Nanobody design against a Klebsiella efflux RND transporter permease subunit

Target sequence, possibly a single domain of the permease subunit: PNIAQTQVKLIPKAPGMTPEEVESRVITPIEQEMLGIPNQAILRSAAKYAIADITIDFTDGTDIYWARQQVAERLSGVMGDLP

Starting nanobody (VHH) sequence: EVQLQESGGGLVQAGGSLRLSCAASGRTFSIYSMGWFRQAPGKEREFVAEINWSSGSTYYADSVKGRFTISRDNAKNTVYLQMNSLKPEDTAVYYCAASEDENSAFLYWGQGTQVTVSS

Backbone model:
């Protein structure tokens, strides 16, 4: 039995982009914006063709709804600037 | 917040078919697109299919093209994944996902439904 870790999964779409473009044009800006979120423990990301796969692990005890709201608010601010 | 509920998973023989459903509730007017992902044991989550909610445009992973069809029923706020010609390699937990109208990232996820394909 594991203590459930609060984790927010985020998959931005990047149509037509190579993994290199996804990393530089999508993942990096999103990661920079997410750095300001309190209680985050680990940010993991993978660039794939036309898609980014980002997982944000929060410290134990973090409310999942609060964590998702934090991600959504920052994502809303950065997604308007992405290609 | 958008809430997603998958159904339709189960055990099926290779070559068989299943149809998965995902019902959306809550702030459904903000949905921009919906899609399906899957995760097999010991592997990372893999994109399967996506449908744009307003335009109906679809996208598929190469591994499922020609076998899987994503569709939607806007009146029921439900997306479907028709899976045909199933292979043991399709065995995974299938997750429904949604992105918001002003946001193209998948942030909202269902709890997953198990699909097992036996040979």
């Amino acid at each position: 039995p594991n203590i459930a870790q609060t984790q927010v999964k985020l998959i931005p779409k990047a149509p037509g982009m190579t993994p290199e473009e996804v990393e530089s044009r999508v993942i990096t800006p999103i990661e920079q914006e997410m750095l300001g979120i309190p209680n985050q423990a680990i940010l993991r990301s993978a660039a794939k063709y036309a898609i980014a796969d980002i997982t944000i692990d929060f410290t134990d005890g973090t409310d999942i709804y609060w964590a998702r709201q934090q991600v959504a608010e920052r994502l809303s601010g950065v997604m308007g600037d992405l290609p | 917040e958008v809430q997603l509920q998958e159904s339709g998973g189960g055990l099926v023989q290779a070559g068989g078919s299943l149809r998965l459903s995902c019902a959306a509730s809550g702030r459904t007017f903000s949905i921009y697109s919906m899609g399906w992902f899957r995760q097999a044991p010991g592997k990372e989550r893999e994109f399967v299919a996506e449908i744009n909610w307003s335009s109906g445009s679809t996208y598929y992973a190469d591994s499922v093209k020609g076998r899987f069809t994503i569709s939607r029923d806007n009146a029921k706020n439900t997306v479907y994944l028709q899976m045909n010609s199933l292979k043991p390699e399709d065995t995974a937990v299938y997750y429904c996902a949604a992105s918001e109208d002003e946001n193209s990232a998948f942030l909202y996820w269902g709890q997953g439904t198990q699909v097992t394909v036996s040979s």

The site on the target combines a strand carrying K9, L10, I11 and P12, the loop residue K13, and a helical face that includes Y65, R68, A72 and L75. The binder's CDR3 pairs with the strand through the backbone of F106, while its A105 and L107 rest against both strand and helix. Binder E50, in CDR2, forms a salt bridge with target K13. Numbering is sequential along each chain, not by an antibody scheme.

All structures and binding effects here are computed, not measured in a laboratory. Each mutant is compared with its parent, the best design so far.

1. The predicted binding call for E to P at position 50 with S to G at position 99 is a loss. Proline removes the charge that pairs with target K13, which binder S99 only grazes. The mutant has no reliable pose, so the missing salt bridge is an inferred cause.

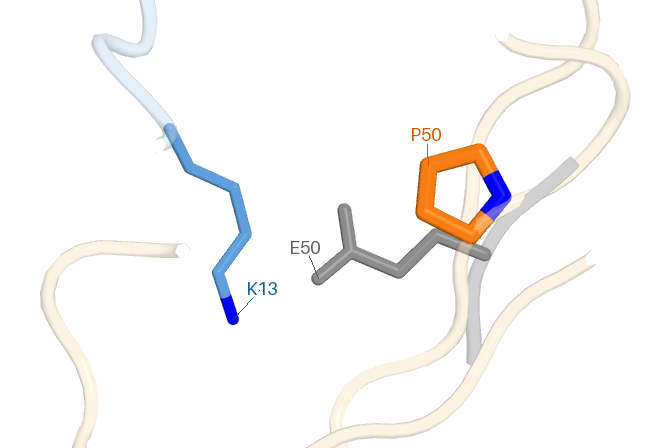
E to P at position 50 on the parent's pose, with the old side chain gray, the new one orange and target K13 blue. In every panel, a dashed line is a polar contact in that particular model; the text counts only contacts that most of the models share.

2. Carrying S to E at position 104, A to W at 105 and F to V at 106, the binder is predicted to bind more weakly than the parent. Tryptophan may be too large for the space that binder A105 occupies against target L10, P12 and L75, but no dependable pose confirms this.

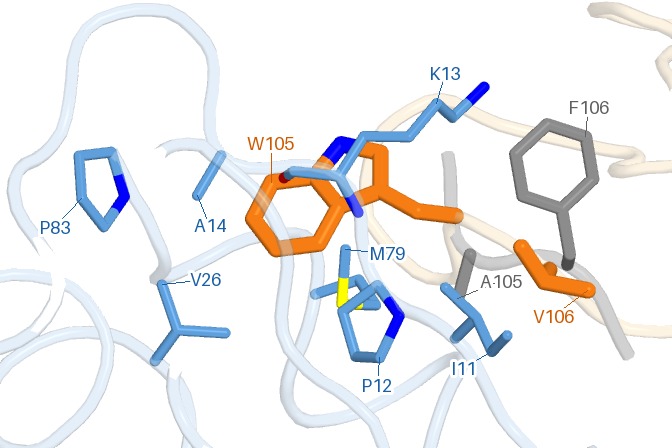
A to W at 105 and F to V at 106, overlaid near target I11, P12, K13 and M79.

3. The changes are Y to G at position 32 and F to L at 106. What follows for predicted binding is impairment. Binder Y32, in CDR1, has no steady target contact, whereas F106 lies against target K13. With the new pose uncertain, either poorer packing or a looser CDR1 could be responsible.

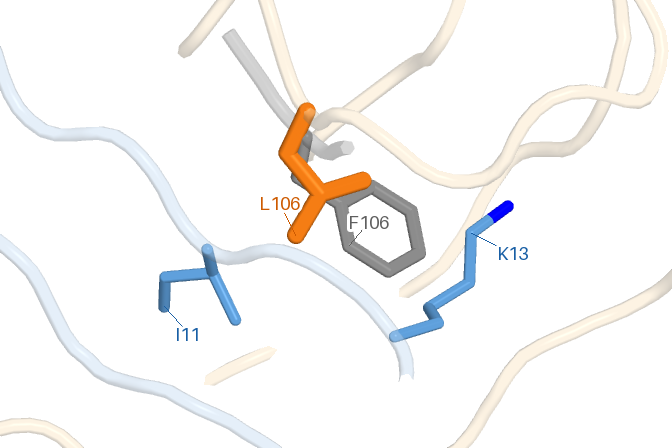
F to L at 106, overlaid near target I11 and K13.

4. For S to G at position 104, F to V at 106 and Y to W at 108, the computed call is a loss. These alter the rings that meet target K13 and R68, and glycine may loosen CDR3. The mutant cannot be placed reliably, and the starting design remains the parent.

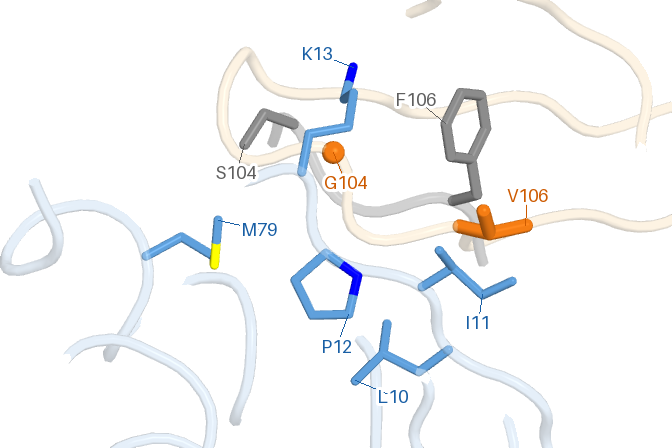
S to G at 104 and F to V at 106, overlaid near target I11, K13 and M79.

5. With E to D at position 50 and S to Q at 104, the modelled interaction is stronger than the parent's. Binder D50 keeps the salt bridge to target K13. Where serine only brushed that lysine, Q104 packs against it and hydrogen-bonds to it, including backbone to backbone. This plausibly outweighs the lost hydrogen bond from binder S33 to the same lysine. Both changes carry forward.

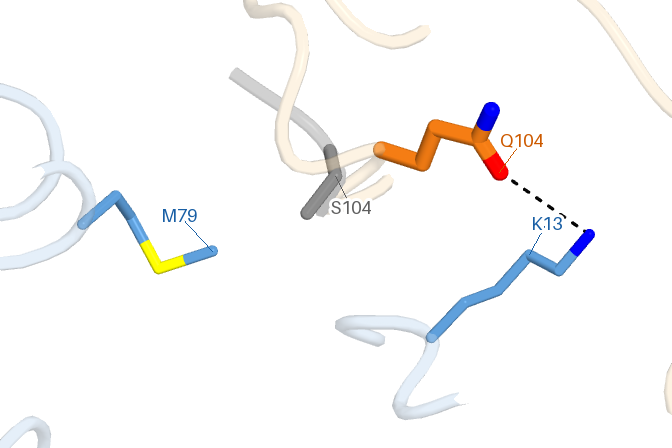
S to Q at 104, with target K13 and M79.

6. The binder receives D to W at position 50, A to I at 105 and L to M at 107. Predicted binding suffers. W50 touches target I11 and K13 but cannot form a salt bridge. The pose shifts, with binder I105 and M107 leaving target P12 and L10 to sit along the helix, and binder E1 losing its salt bridge to target R68. A new bridge from binder E44 to target R44 apparently does not compensate.

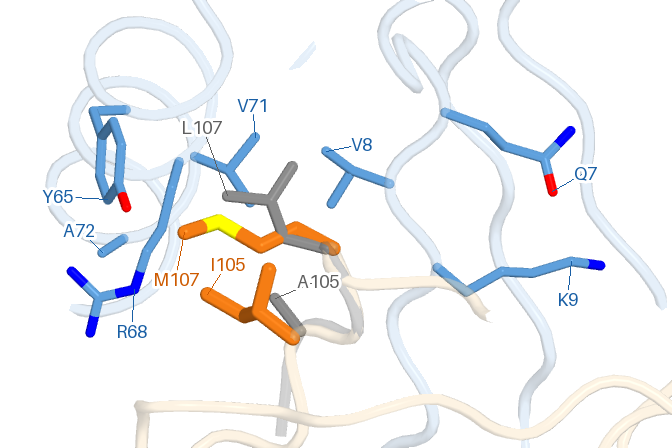
A to I at 105 and L to M at 107 in the mutant's pose, with target R68, V71 and A72.

7. The predicted call for N to E at position 103 with F to Y at 106 is a large loss. Binder N103 hydrogen-bonds to the backbone of target M79, and a glutamate side chain cannot donate such a bond. That may matter, but no trustworthy pose emerges and the two effects cannot be separated.

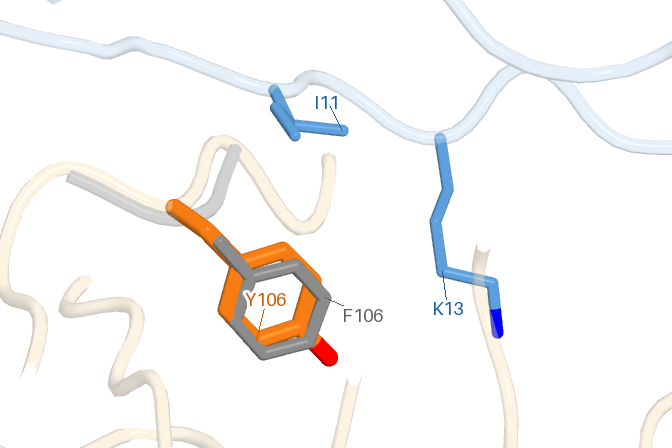
F to Y at 106, overlaid near target I11 and K13.

8. Carrying A to V at position 105 and F to I at 106, the binder forms a weaker predicted interaction than the parent. CDR3 slips along the strand, moving the backbone bond of position 106 from target I11 to K9. Binder V105 makes only glancing contacts, and E1 loses target Y65 and R68.

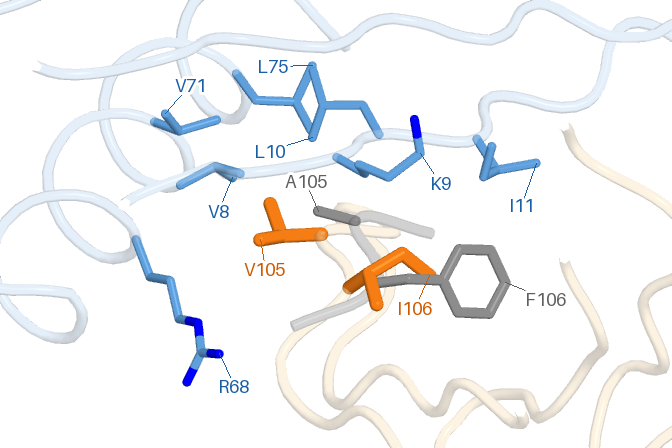
A to V at 105 and F to I at 106 in the mutant's pose, with target K9, I11 and L75.

9. The changes are Y to W at position 59 and F to L at 106. Severe impairment of binding is predicted. Binder Y59 only skims target K13, while F106 packs against it. Losing that ring is again a possible cause, though the mutant's placement is unresolved.

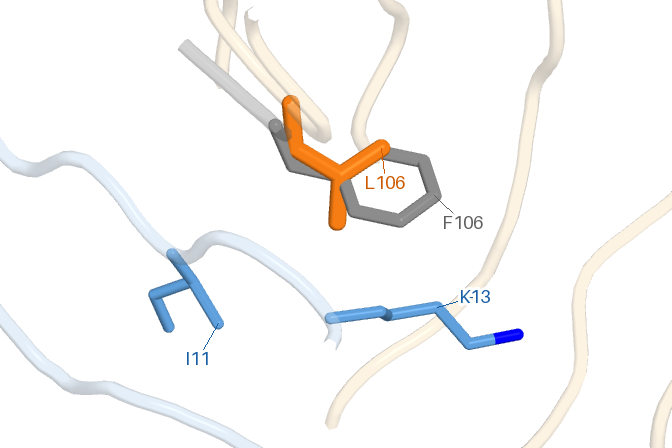
F to L at 106, overlaid beside target I11 and K13.

10. For Y to Q at position 59, A to V at 105 and F to Y at 106, the computed call is a gain. Binder Q59 adds a hydrogen bond to target K13, and V105 reaches target L10 and M79 as well as P12 and L75. Binder Y106 keeps phenylalanine's contacts and D101 now meets target M79, although the framework lets go of target K48. V105 and Y106 each appeared in an earlier losing mutant, so the accompanying changes matter. All three carry forward.

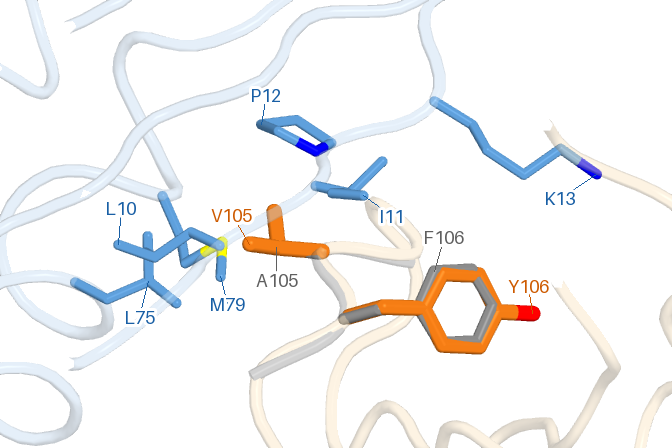
A to V at 105 and F to Y at 106, with target L10, I11, P12, K13, L75 and M79.

11. With D to Q at position 101 and Y to H at 108, the modelled interaction is much weaker than the parent's. The old residues lie against target M79 and R68 respectively, and neither replacement holds a steady contact. Binder Q104 also stops packing against target K13, as does L107 against target R68.

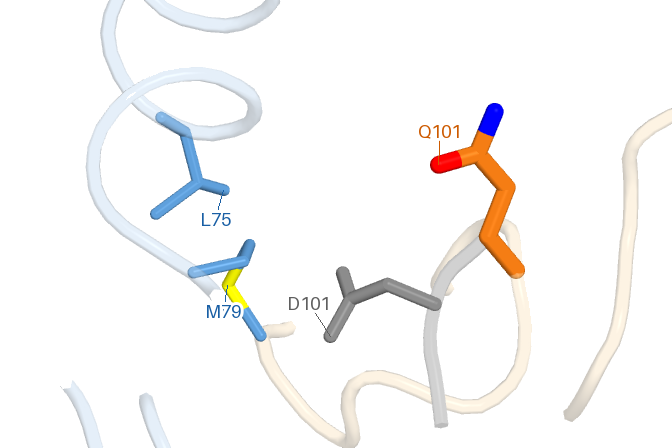
D to Q at 101, with target L75 and M79.

12. The binder takes D to H at position 50 and Q to V at 104. Predicted binding falls sharply, and no clear pose is found. Both old residues engage target K13, so the likely cost is depriving that lysine of an acid and a polar neighbour together.

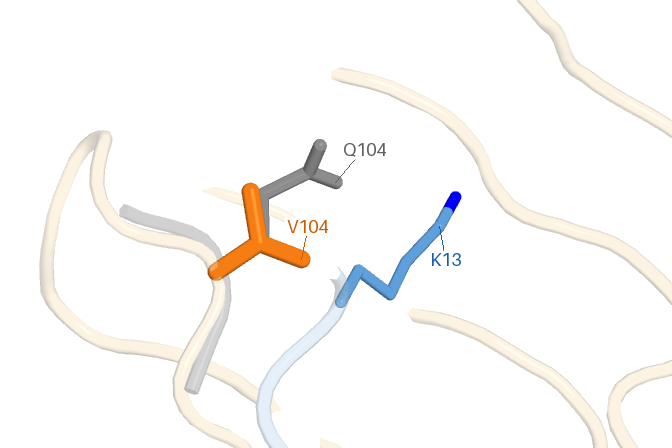
Q to V at 104, overlaid near target K13.

13. The predicted call for D to R at position 50, N to Q at 103 and Y to F at 106 is a heavy loss. Arginine replaces the salt-bridge partner of target K13 with a like charge. Repulsion is plausible, but the pose is uncertain and the other changes may contribute.

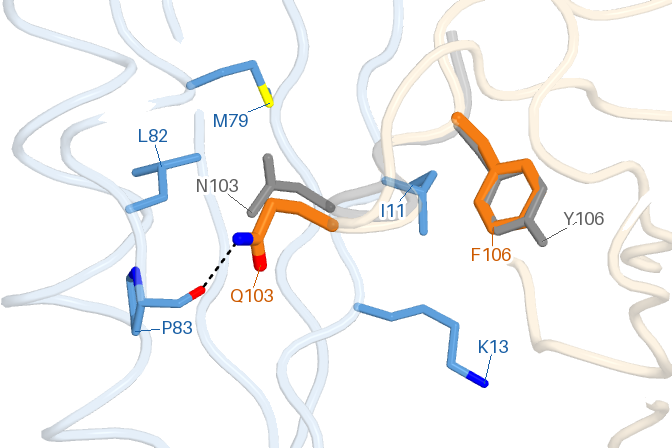
N to Q at 103 and Y to F at 106, with target I11, K13 and M79.

14. Carrying N to V at position 103 and L to Y at 107, the binder is expected to bind far more weakly than the parent. Binder V103 still touches target M79. Y107 keeps leucine's contacts, adds target V8 and V71, and hydrogen-bonds to the backbone of target R68, while binder Y108 loses that arginine. The contacts do not explain so large a drop.

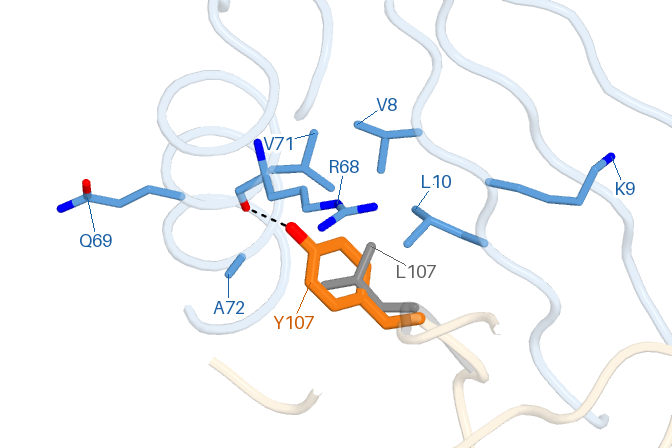
L to Y at 107, with target V8, L10, R68, V71 and A72.

15. The changes are Q to Y at position 59 and Y to L at 106. What follows is a major impairment in computed binding. The glutamine that hydrogen-bonds to target K13 and the ring that lies against it are both gone, which may be why no settled pose appears.

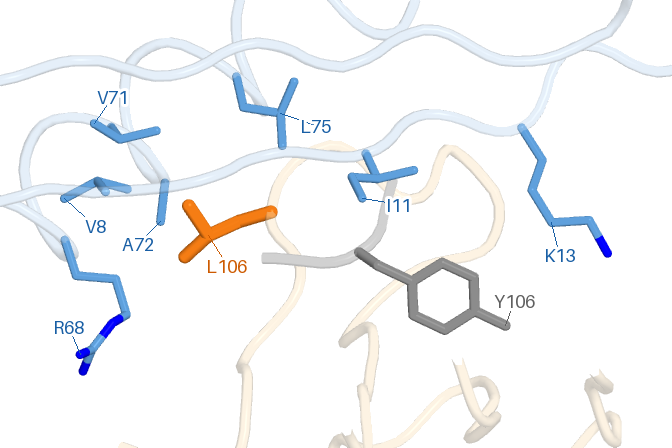
Y to L at 106, overlaid near target I11, K13 and L75.

16. For N to F at position 103 with L to Q at 107, the predicted call is a large loss. Binder N103 meets target M79, and L107 sits against target L10, R68 and A72. Polar glutamine probably suits that largely nonpolar patch poorly, though the new contacts cannot be assigned.

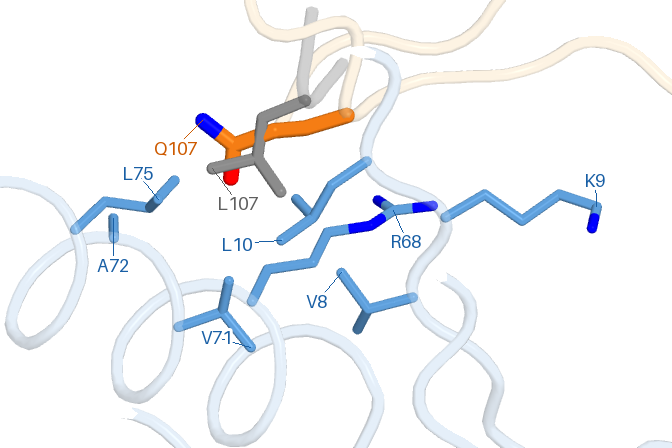
L to Q at 107, with target L10, R68, V71 and A72.

17. With Q to Y at position 59, Q to N at 104 and Y to L at 106, the modelled interaction is far weaker than the parent's. This repeats mutant 15 while shortening another partner of target K13. The pose is again unreliable, and asparagine's own effect is unknown.

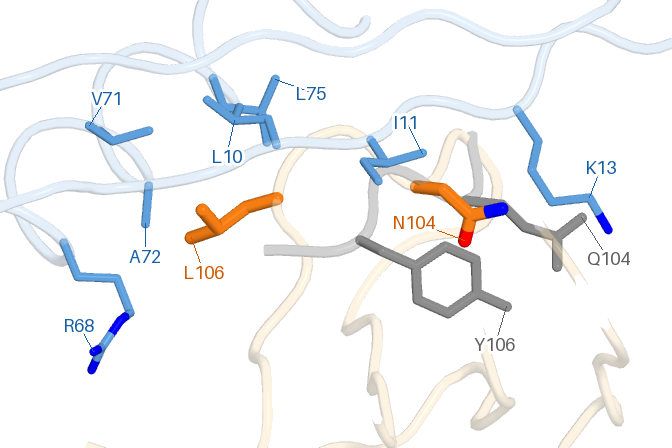
Q to N at 104 and Y to L at 106, overlaid near target L10, I11 and K13.

18. The binder receives Y to L at position 106 and L to F at 107. Predicted binding is greatly impaired, with no dependable pose. The parent offers a ring to target K13 and a leucine to target L10 and A72, and these side-chain types do not appear interchangeable.

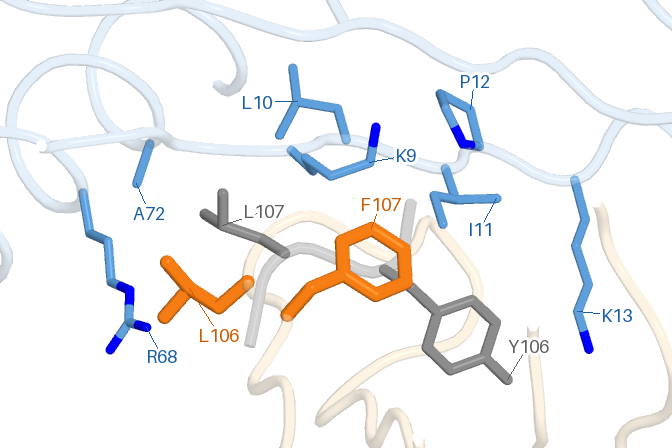
Y to L at 106 and L to F at 107, with target L10, I11, K13, R68 and A72.

19. The computed call for D to Y at position 101 with V to I at 105 is a gain. Binder Y101 covers target L75 as well as M79, and I105 keeps target P12, L75 and M79 but gives up L10. Binder N103 leaves target M79, while E44 regains target K48. The larger side chains probably bury the hydrophobic helix face better. Both changes are kept.

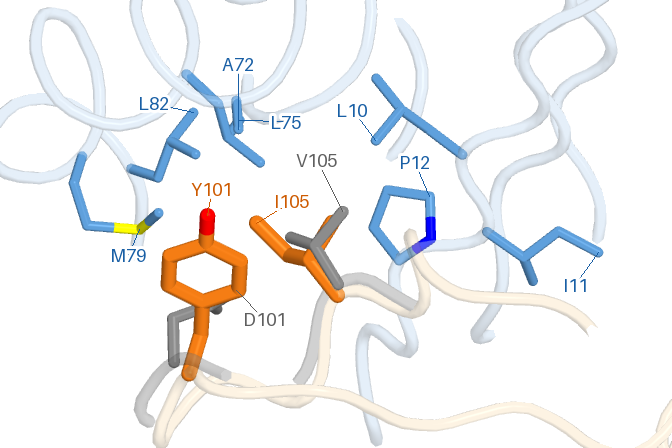
D to Y at 101 and V to I at 105, with target L10, P12, L75 and M79.

Mutant 19 is the best design overall and is predicted to bind far better than the start. It carries D50, Q59, Y101, Q104, I105 and Y106.

Final sequence: EVQLQESGGGLVQAGGSLRLSCAASGRTFSIYSMGWFRQAPGKEREFVADINWSSGSTQYADSVKGRFTISRDNAKNTVYLQMNSLKPEDTAVYYCAASEYENQIYLYWGQGTQVTVSS

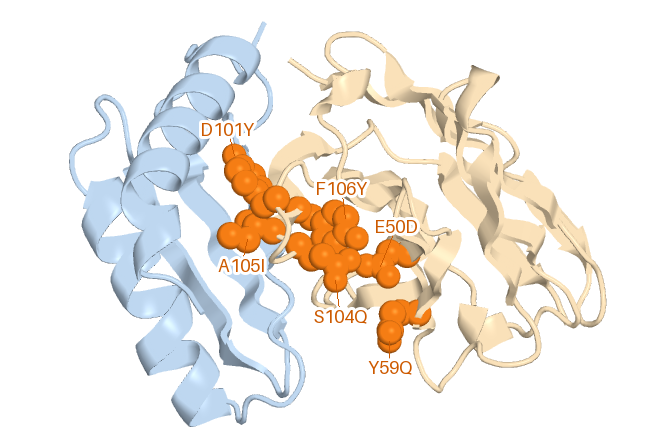
The final complex, with the target pale blue, the binder pale orange and side chains that differ from the start as orange spheres.

Every mutant combines changes, so preferences at single positions are inferences. Around target K13, the predictions favor an acid at binder position 50, glutamine at 104 and possibly at 59, and an aromatic ring at 106, whose backbone pairs with target I11. Over target P12, L75 and M79, they favor valine or isoleucine at binder position 105, with tyrosine at 101 alongside. They also favor keeping binder L107 against target L10 and the helix, and binder Y108 against target R68. In the framework, E1 forms a salt bridge with target R68, and F37, R45 and W109 support the target strand.

The predictions disfavor removing the acid at binder position 50, putting an aliphatic residue at 106, and replacing N103, L107 or Y108, since every mutant that does any of these falls below its parent. They favor adding hydrophobic cover on the helix while preserving the strand pairing and the partners of target K13.